Our target is a CdiI immunity protein domain-containing protein from Curtobacterium: MEKFAAGVPSFANLMGGAFNQDWRDEWDTAAEVVTSVLGERTDQLRNLLKDLRRIVRVRSDDDIDSLLFSLGSGFSPETDWGMSPKGWVQDLEVRLERELVARGDA

We start from this 91-residue minibinder: MSEQARRYAERLLELIRRFYEDGDESAVEEFARFLEGLSPDEFDVFSDVFLNIMASLGIEAPEEDLRAVLSRFRKAYFEAKARHAARRRAA

The two are predicted to dock like this:
């Protein structure tokens, strides 16, 4: 598990940090967490996007669920977002891409 | 790890210990004041330290009382992050 976390360090920080096992006591909604992420520096968004692309490329839904658990996350894509694990990672990828494009046009 | 990052990590762990071991809730208020006093560059360094420590502690599956303490520090951190982000937009 640690070697997978080392391969996706920005994702690990998101899932074990903002989306930690007690995240529902700290945030009103999962959308609020994602909004906080989208407000980060451009280099942070790029680093996270790189990690998400790696995950989408190499992991199945079951592997992504296992990854979330191993990173200490309490977030469930199906329960909390209504998407498959891979679908949620892809949705976040799209949101980051959109934000980066908007910043590049500014 | 840079010397500054090491000092930030030591400071954070000491404040967590004070709250967790001594029941000293003022450690969180002190943490919030510390975050407020950071320059943008200092906050960026601290942010990386903070998030790495929180993720590492989360993987260790801490007991309930420690989780409650860590939750208080995460809340203070994310509030400060929002204020720092607002300052950058206004500048």
């Amino acid at each position: 598990m640690e070697k997978f976390a080392a391969g996706v360090p920005s994702f690990a920080n998101l899932m074990g940090g903002a989306f930690n096992q007690d995240w529902r006591d700290e945030w009103d909604t999962a959308a609020e967490v994602v909004t906080s992420v989208l407000g980060e520096r451009t280099d942070q968004l790029r680093n996270l996007l790189k990690d998400l692309r790696r995950i989408v490329r190499v992991r199945s839904d079951d592997d992504i669920d296992s990854l979330l658990f191993s990173l200490g996350s309490g977030f469930s894509p199906e329960t909390d977002w209504g998407m498959s694990p891979k679908g949620w990672v892809q949705d976040l990828e799209v949101r980051l891409e959109r934000e980066l494009v908007a910043r590049g046009d500014a | 790890m840079s010397e500054q990052a090491r000092r930030y990590a030591e400071r954070l762990l000491e404040l967590i210990r004070r709250f967790y071991e001594d029941g000293d809730e003022s450690a969180v208020e002190e943490f919030a004041r510390f975050l407020e006093g950071l320059s943008p560059d200092e906050f960026d360094v601290f942010s990386d330290v903070f998030l790495n420590i929180m993720a590492s502690l989360g993987i260790e599956a801490p007991e309930e009382d420690l989780r409650a303490v860590l939750s208080r520090f995460r809340k203070a951190y994310f509030e400060a992050k929002a204020r720092h982000a607002a300052r950058r937009r206004a500048a």

Let's look at the site. The binder's third helix lies against target residues Asn13, Gly16, Arg41 and Leu71. Its fourth helix meets Trp27 and the acidic Asp22, Glu26 and Glu40. Nothing here is measured; structures and binding outcomes are all computed. Each trial mutates the best design so far, our working design, and is compared with it.

## Trial 1: F78Y

Taken alone, F78Y is predicted to bind far less tightly than the working design. The binder's Phe78 rests against target Ala18 and Trp27; with tyrosine, no reliable complex emerges. Perhaps the added hydroxyl fits poorly there.

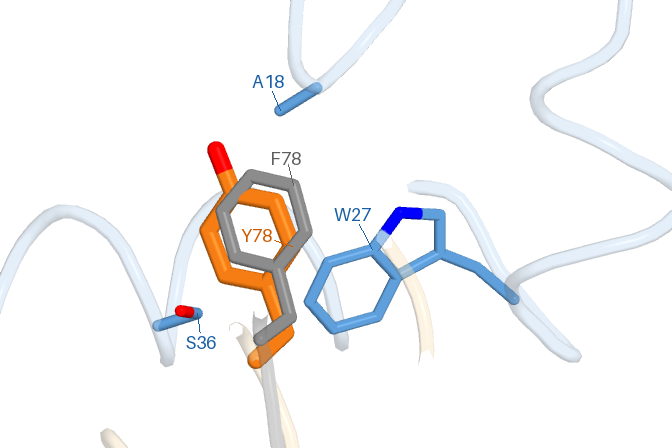
F78Y near Ala18, Trp27 and Ser36, with the old side chain gray, the new one orange and target residues blue. Only one of the repeated predictions is pictured each time, with dashes for its possible hydrogen bonds; the description keeps to bonds found in a majority of the models.

## Trial 2: R67Q

For this binder, R67Q greatly hinders predicted binding. Arg67, on helix 4, touches target Gln21 and forms a salt bridge with Asp22. Neutral glutamine leaves the binder's placement uncertain, suggesting that this pairing matters.

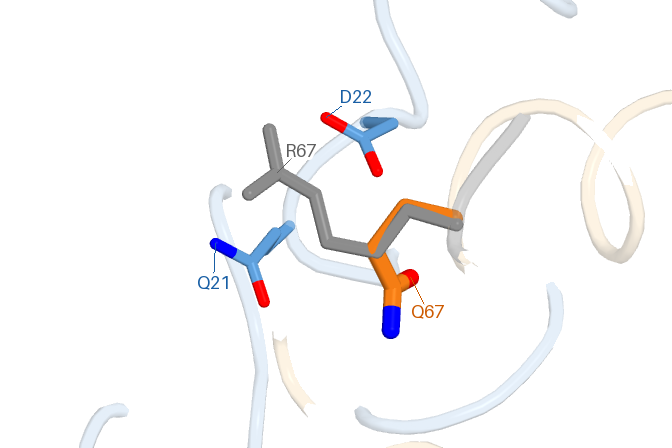
R67Q overlaid on the earlier pose, beside target Gln21 and Asp22.

## Trial 3: R74L

R74L is likely a large setback. Arg74, further along helix 4, hydrogen-bonds to target Asn20 and pairs with Glu26. Leucine can do neither, which may be why no convincing pose remains.

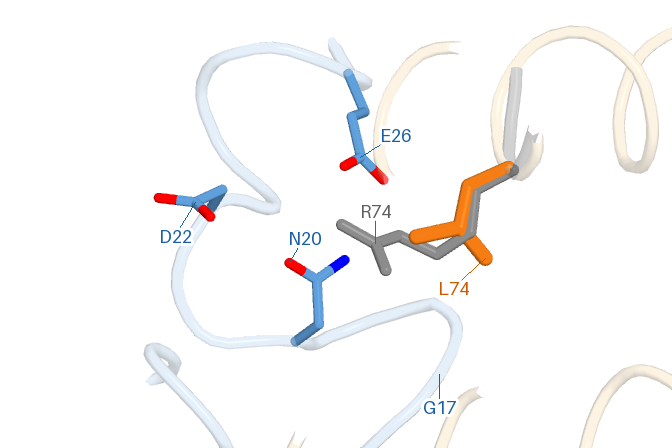
R74L on the earlier pose, near target Asn20 and Glu26.

## Trial 4: R88Y

The R88Y variant is expected to bind less tightly. Arg88, near the binder's end, only grazes target Arg41, yet tyrosine makes the docking uncertain. The contacts don't explain this.

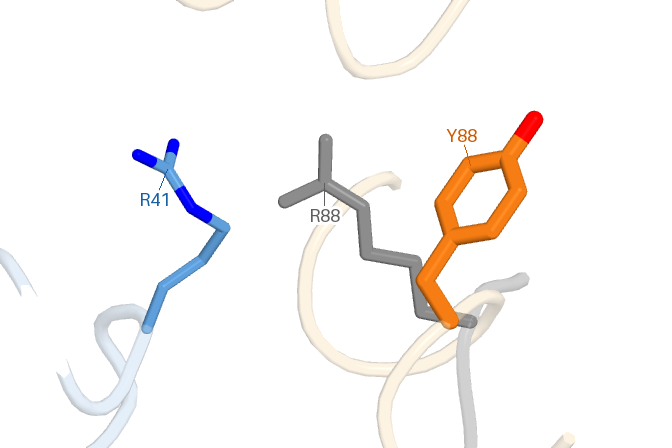
R88Y beside target Arg41.

## Trial 5: L51R and G58A

Together, L51R and G58A greatly help predicted binding, and both enter the working design. On helix 3, Arg51 keeps leucine's contact with target Asn13 and adds a salt bridge to Glu40, despite the positive Arg41 nearby. Ala58 settles against target Gly16, whereas glycine merely brushed Gly72.

Elsewhere, binder Asp48 now pairs with target Arg41, and binder Ala55 meets Asn13. The binder's Arg74 and Lys81 lose some packing but keep their salt bridges. Better charge pairing and a snugger fit may both contribute; we can't separate them.

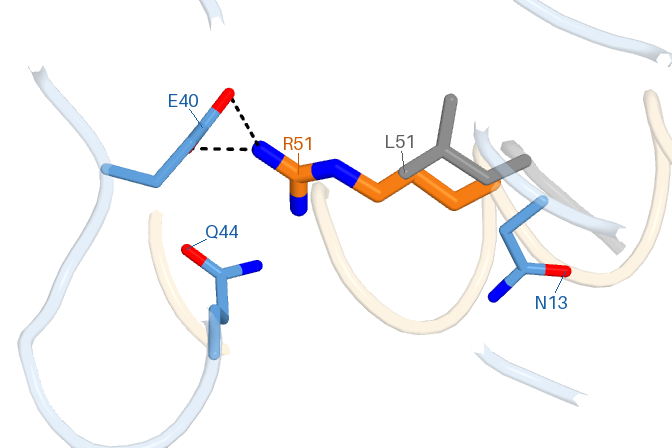
L51R among target Asn13, Glu40 and Gln44.

## Trial 6: S71N

S71N is likely a major step back. Ser71, on helix 4, hydrogen-bonds to target Glu26. Asparagine can donate hydrogen bonds too, but gives no dependable pose, so its geometry may be unsuitable.

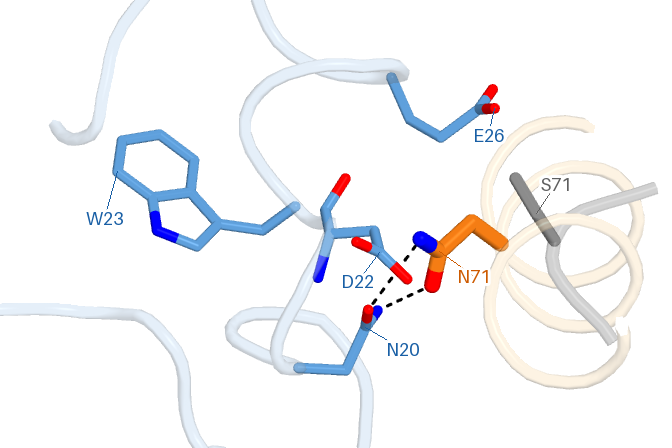
S71N near target Asp22 and Glu26.

## Trial 7: R67K and K81G

The variant with R67K and K81G is predicted to bind far more weakly. Binder Arg67 pairs with target Asp22, while binder Lys81 engages Ser36 and Glu40. Lysine at 67 keeps the charge with less reach; glycine removes a side chain and may loosen helix 4. Either could explain the unresolved pose.

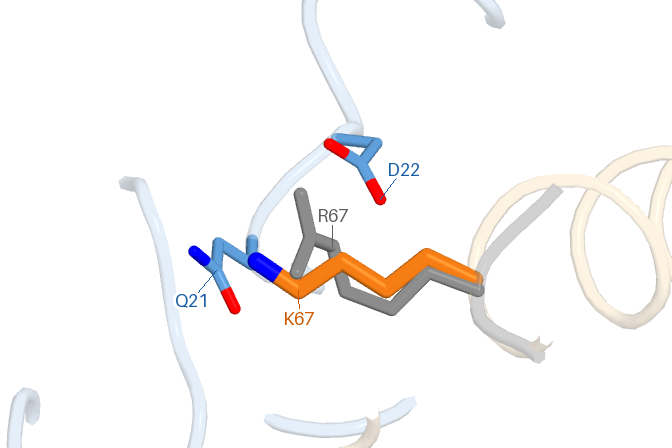
R67K on the earlier pose, beside target Gln21 and Asp22.

## Trial 8: K81A

K81A sharply hinders modelled binding. Here we see position 81 in isolation: alanine can supply neither the hydrogen bond to target Ser36 nor the salt bridge to Glu40. Placement becomes doubtful, suggesting that Lys81 is an anchor.

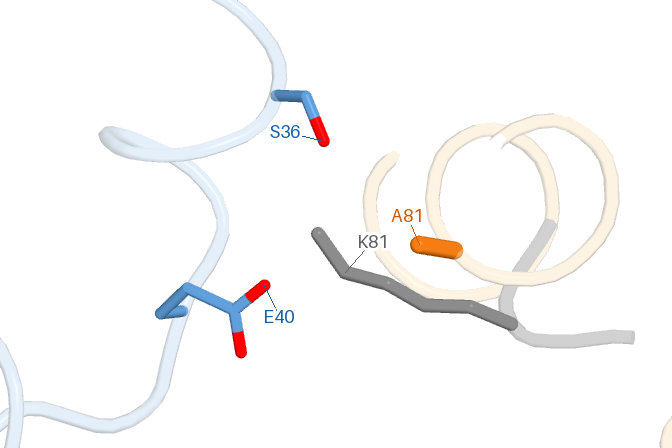
K81A beside target Ser36 and Glu40.

## Trial 9: R74K and F78D

R74K with F78D is likely a severe setback, leaving no trustworthy pose. Lysine may not span target Asn20 and Glu26 as Arg74 does. Aspartate replaces the ring against Ala18 and Trp27 with a negative charge near an acidic surface. Either could be responsible.

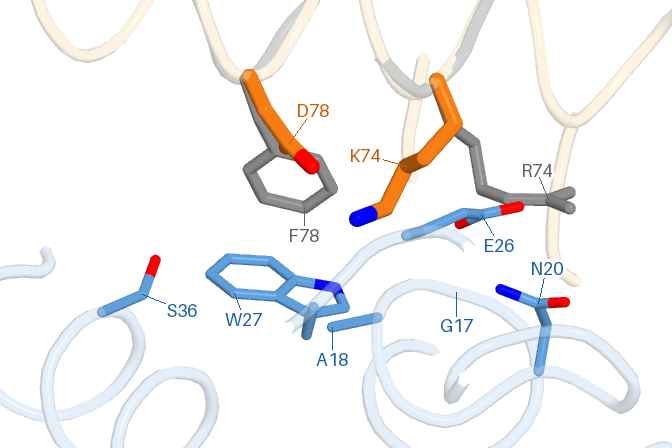
R74K and F78D on the earlier pose, near target Ala18, Asn20, Glu26 and Trp27.

## Trial 10: D48L and K75G

With D48L and K75G, we expect much weaker binding. Leucine cannot keep Asp48's salt bridge to target Arg41, and glycine cannot lean on Glu26 as the binder's Lys75 does. Both losses may contribute to the uncertain docking.

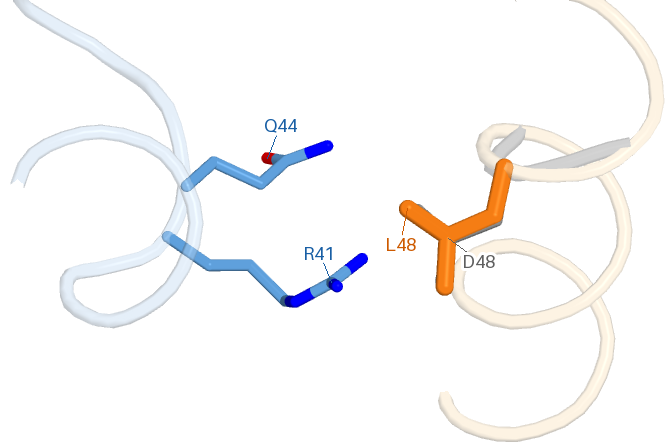
D48L on the earlier pose, beside target Arg41 and Gln44.

## Trial 11: M54K and K75T

For this binder, M54K with K75T strongly hinders predicted binding. Met54 only skims target Gly16, and Lys75 lies against target Glu26. These modest contacts don't readily explain why the pose becomes unreliable, though threonine generally suits helices less well than lysine.

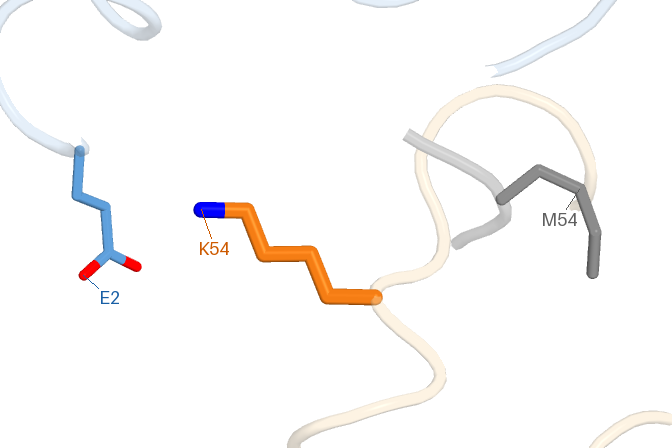
M54K on the earlier pose, with target Glu2.

## Trial 12: A55D

A55D is likely a large loss. Ala55, on helix 3, sits against target Asn13. Aspartate yields no clear placement, plausibly because this close approach leaves little room for a larger, charged group and its surrounding water.

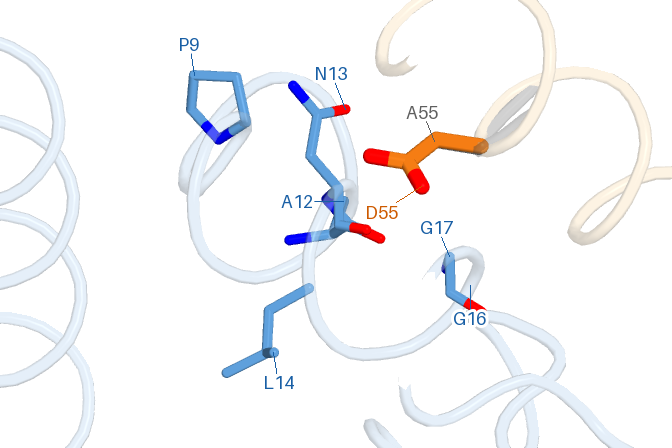
A55D on the earlier pose, near target Ala12, Asn13 and Gly16.

## Trial 13: S71R and R83A

The variant with S71R and R83A is predicted to bind more tightly, and we keep both mutations. Arg71 trades serine's hydrogen bond to target Glu26 for packing against Asp22 and Glu26, plus a salt bridge to Asp22. Binder position 83 makes no lasting target contact before or after.

There are costs: binder Lys75 leaves Glu26, Phe78 leaves Ala18, and Lys81 loses its hydrogen bond to Ser36. Extra positive charge at the acidic patch is a plausible reason for the gain, but neither mutation is tested alone.

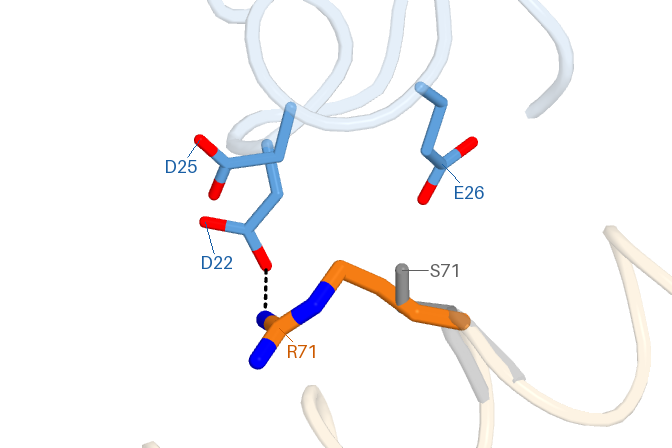
S71R beside target Asp22, Asp25 and Glu26.

## Trial 14: D44P and A58I

Together, D44P and A58I greatly hinder computed binding, and the pose is unsettled. Proline removes Asp44's salt bridge to target Arg41 and may distort helix 3. Isoleucine may be too bulky where Ala58 meets target Gly16.

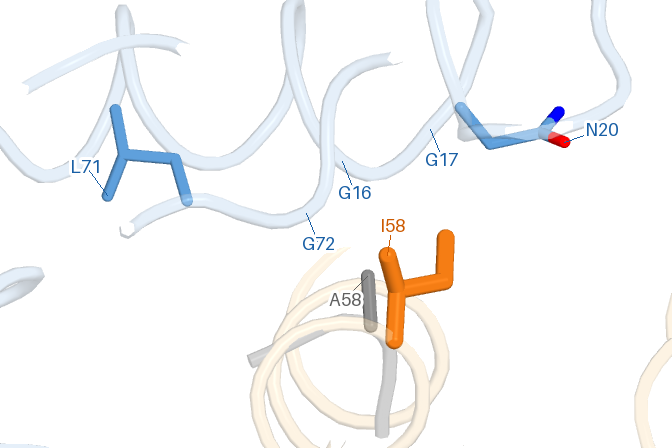
A58I on the earlier pose, near target Gly16, Leu71 and Gly72.

## Trial 15: R67N and R71K

R67N with R71K is likely a major setback. Both binder arginines pair with target Asp22. Asparagine drops a charge, and lysine lacks arginine's broad hydrogen-bonding tip; either might account for the poorly defined complex.

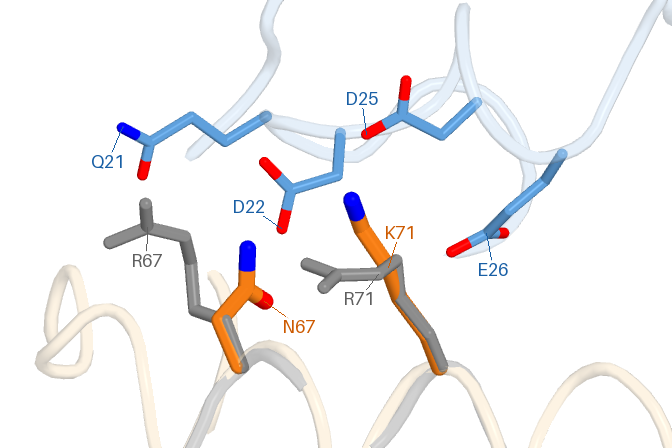
R67N and R71K on the earlier pose, near target Gln21, Asp22 and Glu26.

## Trial 16: R71N and R74Y

With R71N and R74Y, binding is expected to be far weaker. These neutral replacements cannot form the arginines' salt bridges to target Asp22 and Glu26. No credible pose emerges, consistent with this patch favoring positive partners.

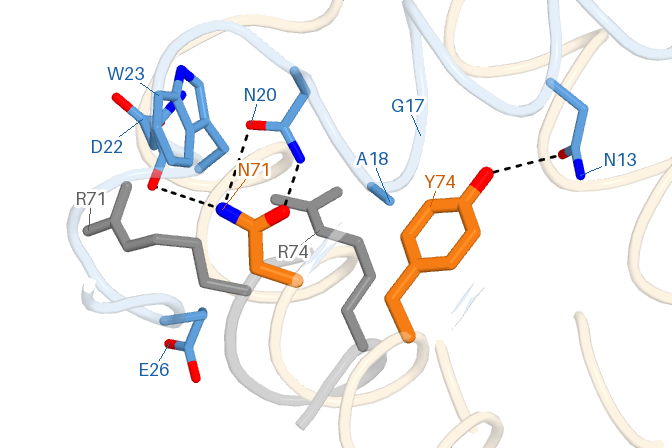
R71N and R74Y near target Asn20, Asp22 and Glu26.

## Trial 17: D48S and R71Q

D48S with R71Q severely hinders predicted binding. Binder Asp48 pairs with target Arg41 and hydrogen-bonds to Gln44, while binder Arg71 pairs with Asp22. Both replacements are polar, yet docking becomes uncertain, suggesting that charge matters in at least one place.

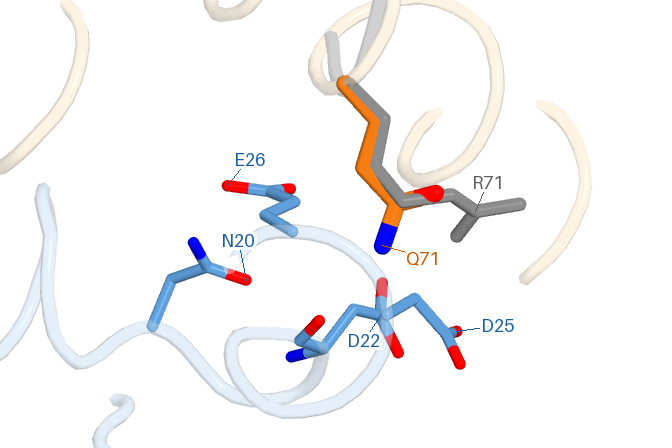
R71Q on the earlier pose, near target Asp22 and Glu26.

## Trial 18: F78R

F78R is likely an improvement, and we carry it forward. Arg78 still lies against target Trp27 and adds a hydrogen bond to the backbone of Glu26, while binder Lys81 regains its bond to Ser36. Arginine's flat, charged tip may suit both an aromatic neighbor and a backbone oxygen.

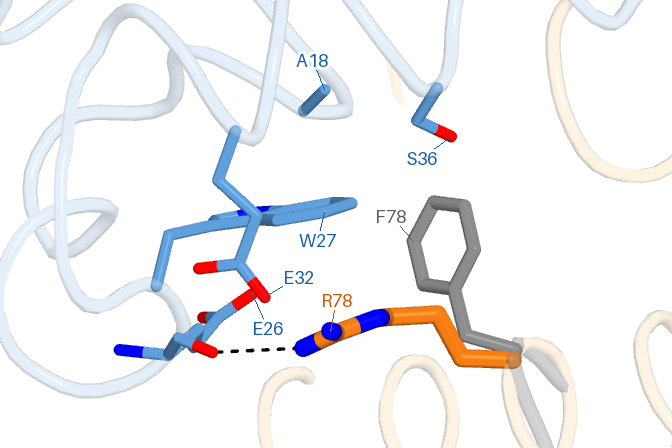
F78R near target Glu26, Trp27 and Ser36.

## What this target wants

The best design overall carries L51R, G58A, S71R, F78R and R83A. Its interface is confidently modelled, and it is predicted to bind far better than the start.

Here is its sequence: MSEQARRYAERLLELIRRFYEDGDESAVEEFARFLEGLSPDEFDVFSDVFRNIMASLAIEAPEEDLRAVLRRFRKAYREAKAAHAARRRAA

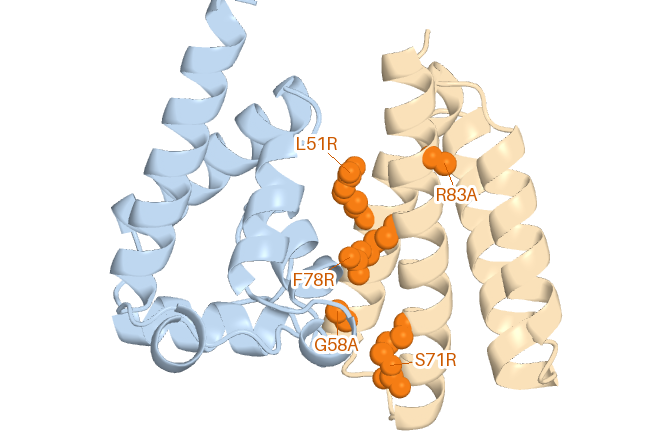
The final complex, with the target pale blue, the binder pale orange and the mutated side chains as orange spheres.

The predictions favor a positive face on binder helix 4: Arg67 and Arg71 for target Asp22, Arg74 for Asn20 and Glu26, Arg78 for Trp27 and the Glu26 backbone, and Lys81 for Ser36 and Glu40.

On binder helix 3, they favor a mixture: acidic Asp44 and Asp48 facing target Arg41, Arg51 reaching Glu40, and small alanines at 55 and 58 against Asn13 and Gly16. The binder's Asn52 hydrogen-bonds to Asn13 and its Ile59 touches Leu71, though neither is varied.

They disfavor removing the charge at binder positions 67, 74 or 81, and placing aspartate at 55, asparagine at 71, or tyrosine at 78 or 88. The preferences at 44, 48, 51 and 58, and for arginine at 71, are less certain because they rest on paired mutations.